Interviewer: The target is a Fur family transcriptional regulator from Burkholderiales.

Target sequence: MRRTLATRAVLGLFLANPQGTLSHAQALASLTARGLDINRVTLYRLLDRLAACGVLQRHADDGARTWRYGLADTGEGTAPRFECDACHRQFRLTEASAPTQAVASDLFRTLAGLGHQGLRVDVSIHGTCASCVPGADAGGEPLP

Starting binder: MSRKEKLLKKAQKKLEEALRKMKSPEQAEQFMRTFTAMWNTFQSEPSDEEEDDAEEILEVFLEIAAELAS

In silico complex, binder last:
């Protein structure tokens, strides 16, 4: 497969679902489902190159102990990602963006003071979403 | 103006034209955010080999944006 064709397929995959993240296996499965036959090693290298150029961001997924890729944000202060352990929904916690940025800024300041450069931080939160909490209001939250 | 800056400015102009035509404001915002991240990474001094990769990737990114804008 030509590099340009593979690059377009992978970029298109992430741009079609800009809020989502994919592991290596999920990215391969998605491309295969679209009829693209790509070597696994070639795909892994491409994902890393896209992250190195700033198009994608690589994040650790503590629950699966693997890497996940998503479209890069404007650098620091990306809203944390939440993954529900019960329903496996993944979504961004936009309401937690400001608190996360504050913590990240403190970390960056400390690490930069030690001379480290090119700093990024990824925040992933795992737990049970409100819909999956036992005893949650099953009848939908009243609208104000 | 450096070669890198000329490339980025040309790409920015093409992107802005595509964004103006995009139907989804959310999609347009995502493309701009991704481009900004690429811009910041590209400015942070890649090697010669990485610079060639970045240019290729940027071209593909702009092609996708143009397709969505049409």
């Amino acid at each position: 497969m030509r590099r340009t064709l593979a690059t377009r397929a992978v970029l298109g995959l992430f741009l079609a679902n800009p809020q989502g993240t994919l592991s290596h296996a999920q990215a391969l499965a998605s491309l295969t489902a679209r009829g693209l036959d790509i070597n696994r090693v070639t795909l892994y290298r491409l994902l890393d190159r896209l992250a190195a150029c700033g198009v994608l961001q690589r994040h650790a997924d503590d629950g699966a102990r693997t890497w996940r890729y998503g479209l890069a944000d404007t650098g620091e202060g990306t809203a944390p990602r939440f993954e529900c352990d019960a329903c496996h929904r993944q979504f961004r916690l936009t309401e937690a963006s400001a608190p996360t940025q504050a913590v990240a800024s403190d970390l960056f300041r400390t690490l930069a003071g030690l001379g480290h450069q090119g700093l990024r931080v990824d925040v992933s939160i795992h737990g049970t979403c409100a819909s999956c909490v036992p005893g949650a209001d099953a009848g939908g939250e009243p609208l104000p | 103006m450096s070669r890198k800056e000329k490339l980025l400015k040309k790409a920015q102009k093409k992107l802005e034209e595509a964004l103006r035509k995009m139907k989804s404001p959310e999609q347009a915002e995502q493309f701009m955010r991704t481009f900004t991240a690429m811009w910041n990474t590209f400015q942070s001094e890649p090697s010669d080999e990485e610079e060639d990769d970045a240019e290729e990737i940027l071209e593909v990114f702009l092609e996708i944006a143009a397709e969505l804008a049409s």

Designer: Every structure and binding effect here is a computer prediction, not a measurement.

Interviewer: The first variant is R33->H/D53->Q. The binder's R33 forms a salt bridge with the target's D73, and its D53 pairs with the target's R3 and R49. What happens?

Designer: It ranks about level with the parent, our best design so far, so neither edit stays. H33 only grazes the target's T74, and Q53 rests against R49. These salt bridges seem dispensable, perhaps because water competes for exposed charges.

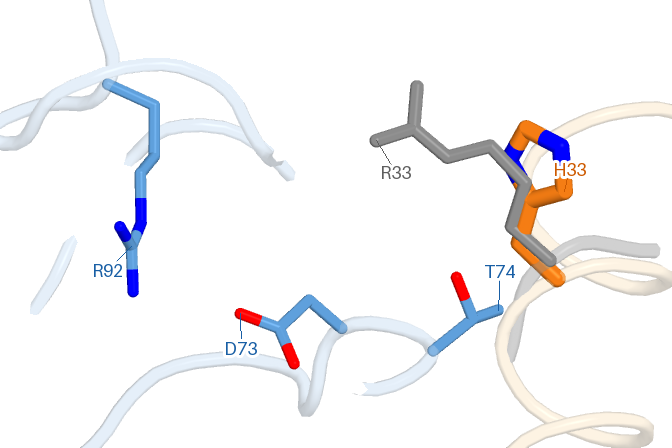
R33->H near the target's D73, T74 and R92, with old side chains gray, new ones orange and target residues blue. Dashes in these pictures mark polar contacts in a single prediction; the discussion ignores those that don't recur across predictions.

Interviewer: And D53->Q alone, giving up the bridges to R3 and R49?

Designer: Predicted affinity is essentially unchanged, and D53 stays. Glutamine again lies against the target's R49, so a neutral polar residue appears adequate.

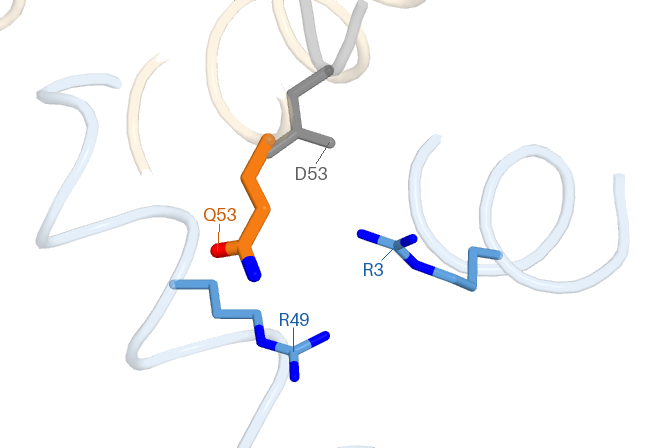
D53->Q with the target's R3 and R49.

Interviewer: Next is T41->V/I57->E/E63->L/E67->K. On the target, T41 touches C53 and G54, I57 touches L50 and C53, and both glutamates pair with R8.

Designer: That ranks lower, and the binder sits differently. V41 meets the target's R49 and C53, E57 bridges to R3 and touches T4, L63 has no lasting partner, and K67 lies against L15. Charging a hydrophobic contact while removing two partners of R8 could explain it, but the edits aren't separated.

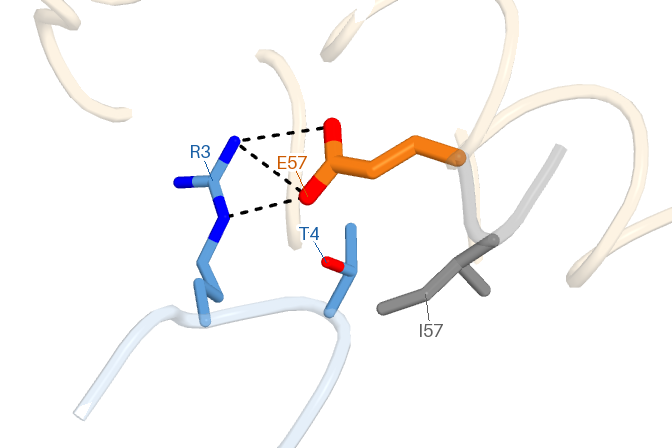
I57->E with the target's R3 and T4, the old binder overlaid on the new pose.

Interviewer: What about A37->N/T41->V/L62->M/I64->F? A37 brushes the target's G54 and A72, T41 meets C53 and G54, L62 has no steady partner, and I64 covers R8, L11 and L15.

Designer: It is predicted to bind worse. N37 settles against the target's G54, V41 keeps only C53, M62 stays out of contact, and F64 adds G12. Those contacts don't explain the decline.

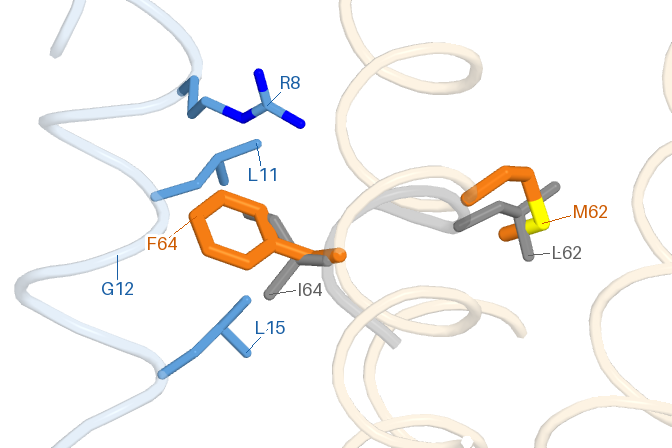
I64->F and L62->M with the target's R8, L11, G12 and L15.

Interviewer: Now A37->G, removing the methyl that brushes the target's G54 and A72.

Designer: This ranks higher and becomes the parent. G37 makes only faint contact with the target's C53, G54 and T74. Glycine usually costs helix stability, so perhaps the extra room lets the binder's second helix sit more comfortably against the target's loops.

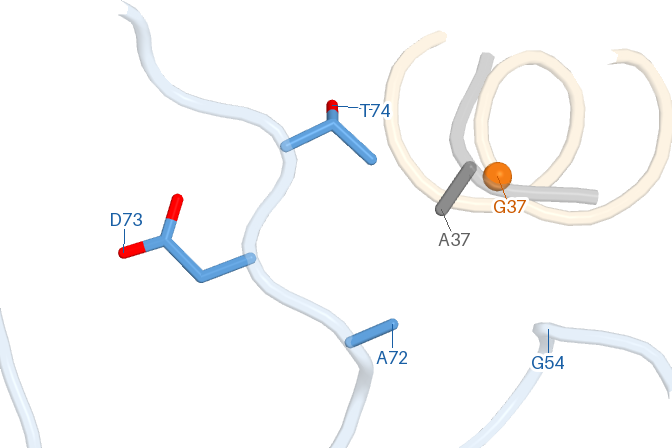
A37->G with the target's G54, A72, D73 and T74.

Interviewer: Also on that helix, T34 lies against the target's V55. How does T34->V do?

Designer: Predicted affinity falls, so threonine stays. Valine keeps V55 and adds the target's L71, but the binder's F61 loses the target's L15. Swapping a hydroxyl for a methyl may shift the fit enough to cost a contact elsewhere.

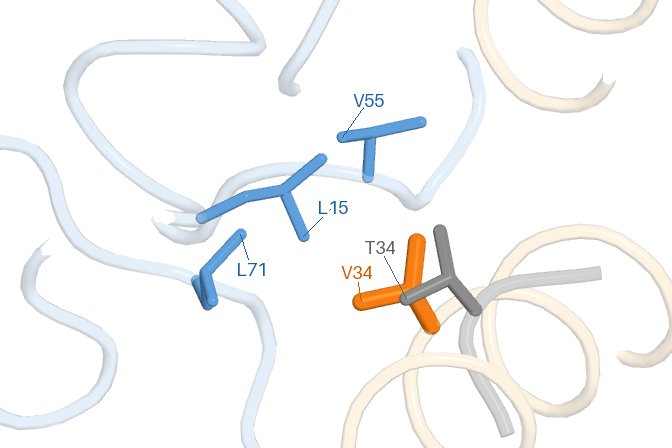
T34->V with the target's L15, V55 and L71.

Interviewer: Take G37->N/T41->V/E55->A/I64->Y. In this parent G37 skims the target's C53, G54 and T74, T41 touches C53, E55 has no regular partner, and I64 touches L11 and L15.

Designer: The variant is predicted to bind better, and all four edits carry forward. N37 contacts the target's G54, A72 and T74 and hydrogen-bonds to the A72 backbone. V41 keeps C53, A55 stays clear, and Y64 spans R8, L11, G12 and L15. The binder's V60 gains the target's T4, while its E63 loses the R8 bridge.

Interviewer: Haven't we seen N37 and V41 before?

Designer: Yes, in the lower-ranked F64 variant, so the difference lies at binder positions 55, 62 and 64. A ring suits the space over the target's G12, which has no side chain, and tyrosine's hydroxyl may suit a partly exposed site. That remains an inference.

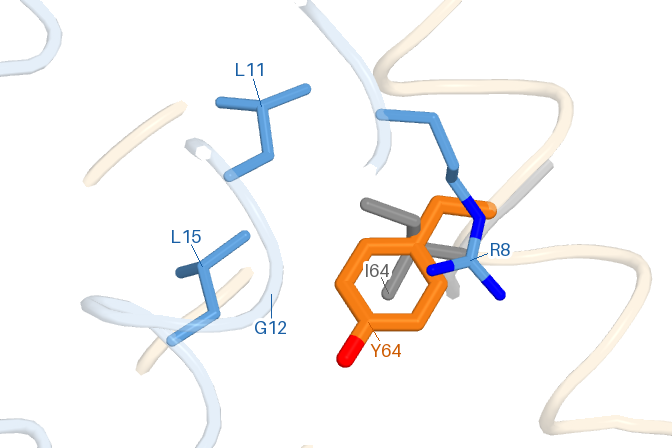
I64->Y with the target's R8, L11, G12 and L15.

Interviewer: The binder's Q30 rests on the target's P18 and L71. What does Q30->L give?

Designer: No real change in rank, so Q30 remains. Leucine touches the same pair, and glutamine's methylene groups probably already supply enough nonpolar surface.

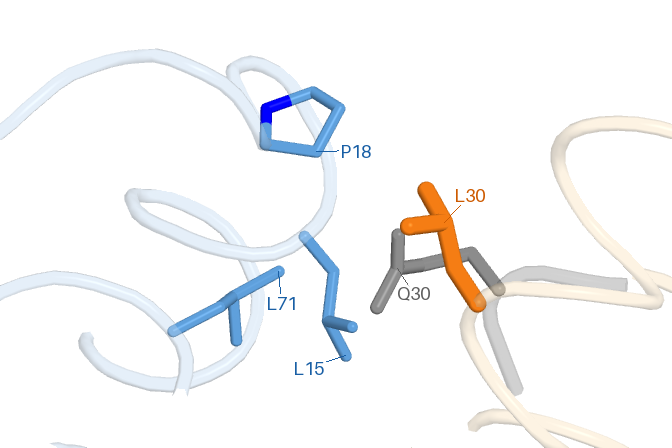
Q30->L with the target's L15, P18 and L71.

Interviewer: Then F61->L/Y64->L, on the binder's third helix. F61 contacts the target's L15, and Y64 covers R8, L11, G12 and L15.

Designer: Predicted affinity falls sharply. L61 just skims the target's L11, and L64 retains only R8 and L11. Neither holds L15, which suggests the leucines lack the rings' reach and breadth.

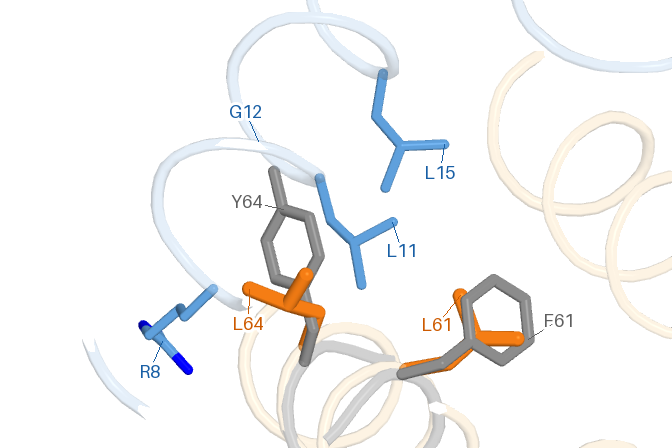
Y64->L and F61->L with the target's R8, L11, G12 and L15, the old binder overlaid on the new pose.

Interviewer: How about M38->N/E56->M? M38 sits against the target's V55, and E56 forms a salt bridge with its R3.

Designer: It ranks far lower, and the prediction finds no reliable binding arrangement. A short polar group facing valine and a lost charge pair are both plausible causes, and I can't tell them apart.

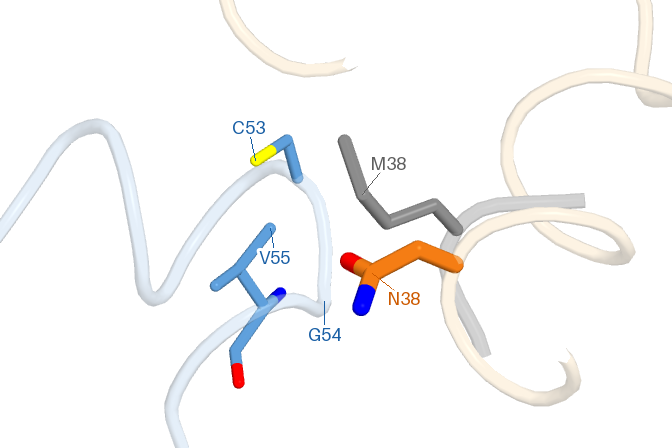
M38->N with the target's C53, G54 and V55.

Interviewer: In M32->A/N40->R, neither original residue touches the target consistently.

Designer: The pair is expected to enhance affinity, and both edits join the parent. A32 remains out of contact, and R40 only brushes the target's G75, which explains little. Alanine and arginine both favor helices, and the target's acidic E76 follows G75, so helix stability or charge attraction might contribute.

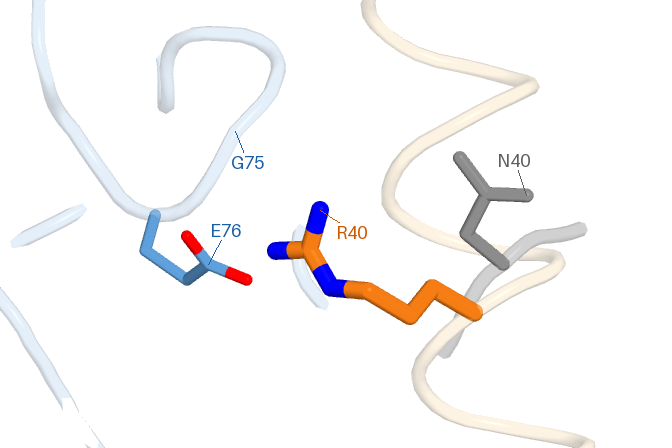
N40->R with the target's G75 and E76.

Interviewer: And E59->A/Y64->L? E59 has no stable partner, while Y64 spans the target's R8, L11, G12 and L15.

Designer: That ranks worse. A59 makes no steady contact either, and L64 gives up G12 and L15, the likelier cause. The drop is milder than with F61->L/Y64->L, hinting that F61 matters in its own right.

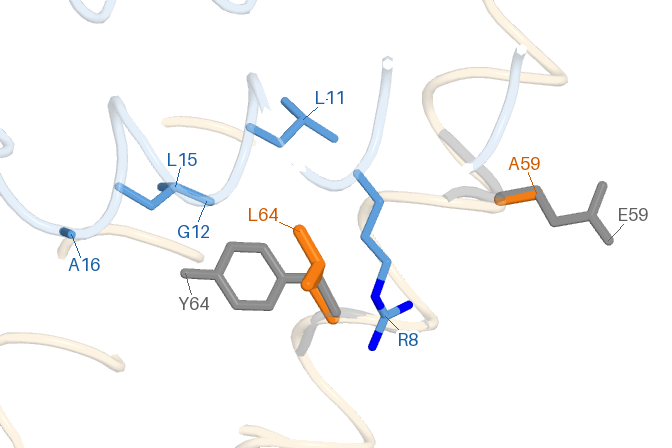
Y64->L and E59->A with the target's R8, L11, G12, L15 and A16.

Interviewer: Consider E56->I/F61->V, replacing the partners of the target's R3 and L15.

Designer: It is predicted to bind much worse, with no trustworthy placement on the target. Isoleucine can't form the salt bridge, and valine is probably too short to reach L15. Both are also beta-branched, which helices tend to disfavor.

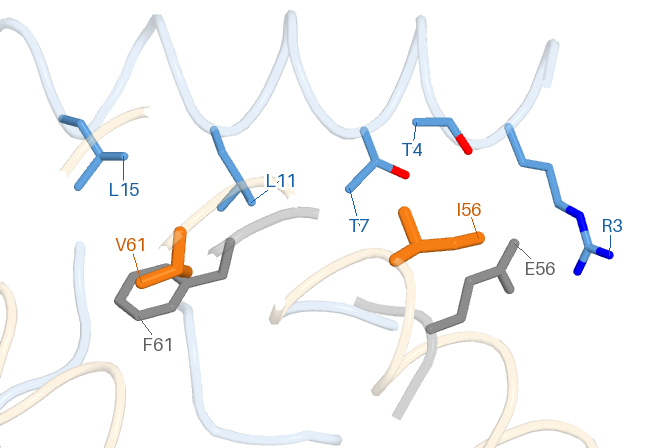
E56->I and F61->V with the target's R3, T4, T7, L11 and L15.

Interviewer: What about F31->R/Y64->L? Both rings touch the target's L15, and Y64 also covers R8, L11 and G12.

Designer: These edits are expected to reduce affinity. R31 hardly reaches L15, and L64 keeps everything except G12. The second helix's contacts also shift. The binder's Q30 and T34 gain hydrogen bonds to the target's backbone at P18 and A72, but Q30 loses L71, N37 loses G54 and its A72 bond, and R33 nears the target's like-charged R92. The new bonds apparently don't offset the losses.

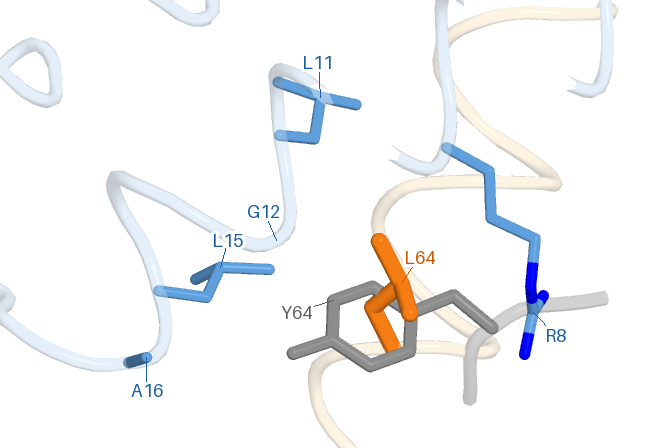
Y64->L with the target's R8, L11, G12, L15 and A16.

Interviewer: Next, Q30->L/S44->T/Y64->L/A66->R. Q30 touches the target's P18 and L71, Y64 covers R8, L11, G12 and L15, and S44 and A66 have no steady partners.

Designer: It ranks below the parent. L30 adds the target's L15, but L64 holds only R8 and L11, and T44 and R66 stay unengaged. The binder's N37 also loses G54, and its F61 loses L15. Every variant with L64 has ranked lower and lacked the G12 contact, which points to leucine, though it never appears alone.

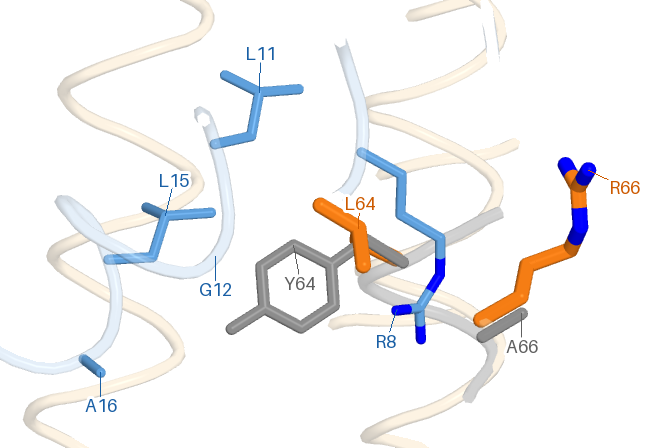
Y64->L and A66->R with the target's R8, L11, G12, L15 and A16.

Interviewer: V60 nestles among the target's T4, T7, R8 and L11, and F61 meets L15. What comes of V60->L/F61->L?

Designer: A large fall in predicted affinity. L60 keeps only T4 and T7, and L61 merely grazes L11 and L15. The binder's M38 gains the target's C53, but its D53 loses the R3 bridge, and both D53 and I57 lose their packing against R49. A longer residue at 60 may push the helix away while a smaller one at 61 leaves a gap.

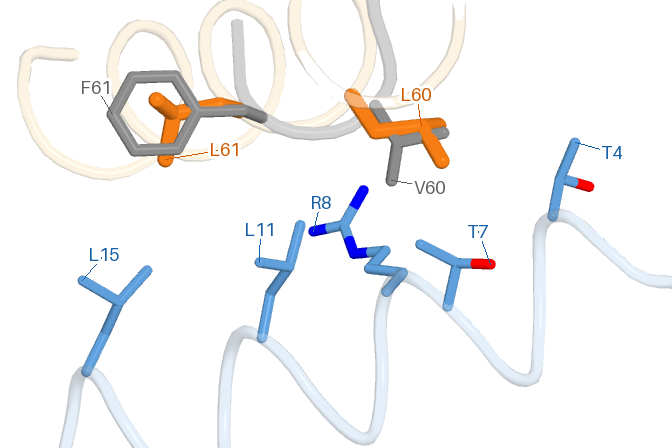
V60->L and F61->L with the target's T4, T7, R8, L11 and L15.

Interviewer: Now Q30->L/R33->W/F61->H/Y64->H. Q30 touches the target's P18 and L71, R33 by now only skims T74, F61 meets L15, and Y64 spans R8, L11, G12 and L15.

Designer: This ranks far worse, and the complex is too uncertain to read contacts from. Q30->L was neutral alone, so I suspect the others. Histidine is aromatic, but smaller and more polar than the rings it replaces, probably a poor match for the target's leucines. The bulky tryptophan may contribute too.

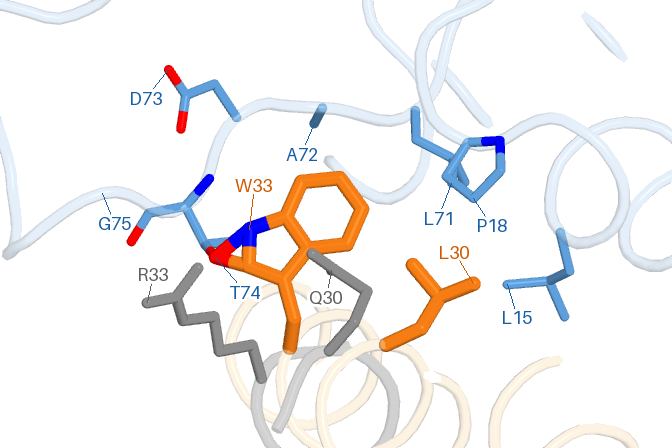
R33->W and Q30->L with the target's L15, P18, L71, A72, D73, T74 and G75.

Interviewer: And N37->M/F61->Q? N37 touches the target's G54 and hydrogen-bonds to the backbone of A72 and D73, while F61 rests on L15.

Designer: Predicted affinity drops steeply, and no dependable pose emerges. Methionine's side chain can't replace those hydrogen bonds, and glutamine puts a polar group where a nonpolar ring met leucine. Either could be responsible.

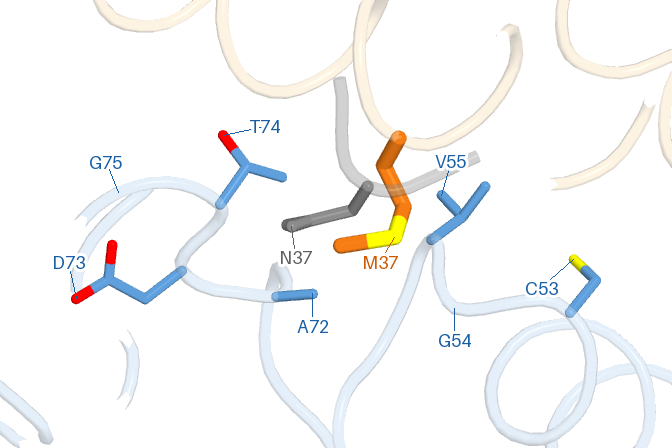
N37->M with the target's C53, G54, V55, A72, D73, T74 and G75.

Interviewer: Which design is best overall?

Designer: The parent carrying M32->A/A37->N/N40->R/T41->V/E55->A/I64->Y. It ranks far higher than the start, and its interface is predicted with confidence.

Final binder: MSRKEKLLKKAQKKLEEALRKMKSPEQAEQFARTFTNMWRVFQSEPSDEEEDDAAEILEVFLEYAAELAS

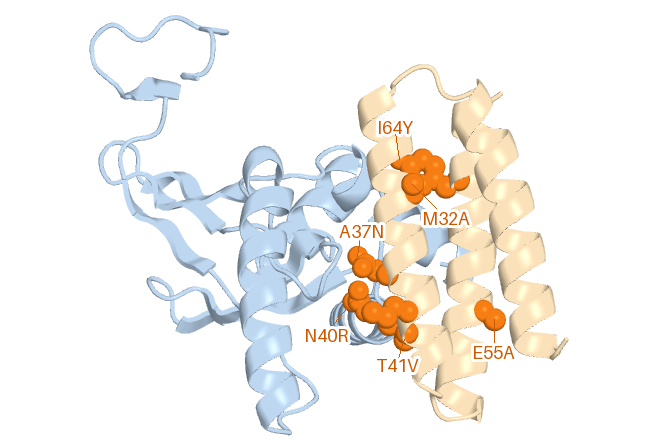
The whole final complex, with the target pale blue, the binder pale orange and side chains that differ from the start as orange spheres.

Interviewer: So what does this target want from a binder?

Designer: The predictions favor broad nonpolar cover of the target's helix around L11, G12 and L15, supplied by the binder's F31, F61 and Y64, with compact V60 beside them. Nearby, the binder's T34 and M38 meet the target's V55, and its V41 and I57 meet C53. At binder position 37, asparagine can hydrogen-bond to the target's loop backbone at A72 and D73.

Acidic residues at binder positions 53, 56 and 67 complement the target's R3, R49 and R8, though 53 also accepts glutamine. Position 30 tolerates leucine, and A32 with R40 is favored as a pair.

The predictions argue against valine at 34 and against smaller or more polar replacements for the rings, above all F61, since every variant changing it ranks far lower. Variants that remove E56, make 38 polar, put a charge at 57 or enlarge 60 also rank lower. Apart from position 34, these warnings come from combined edits, so each position's share is uncertain.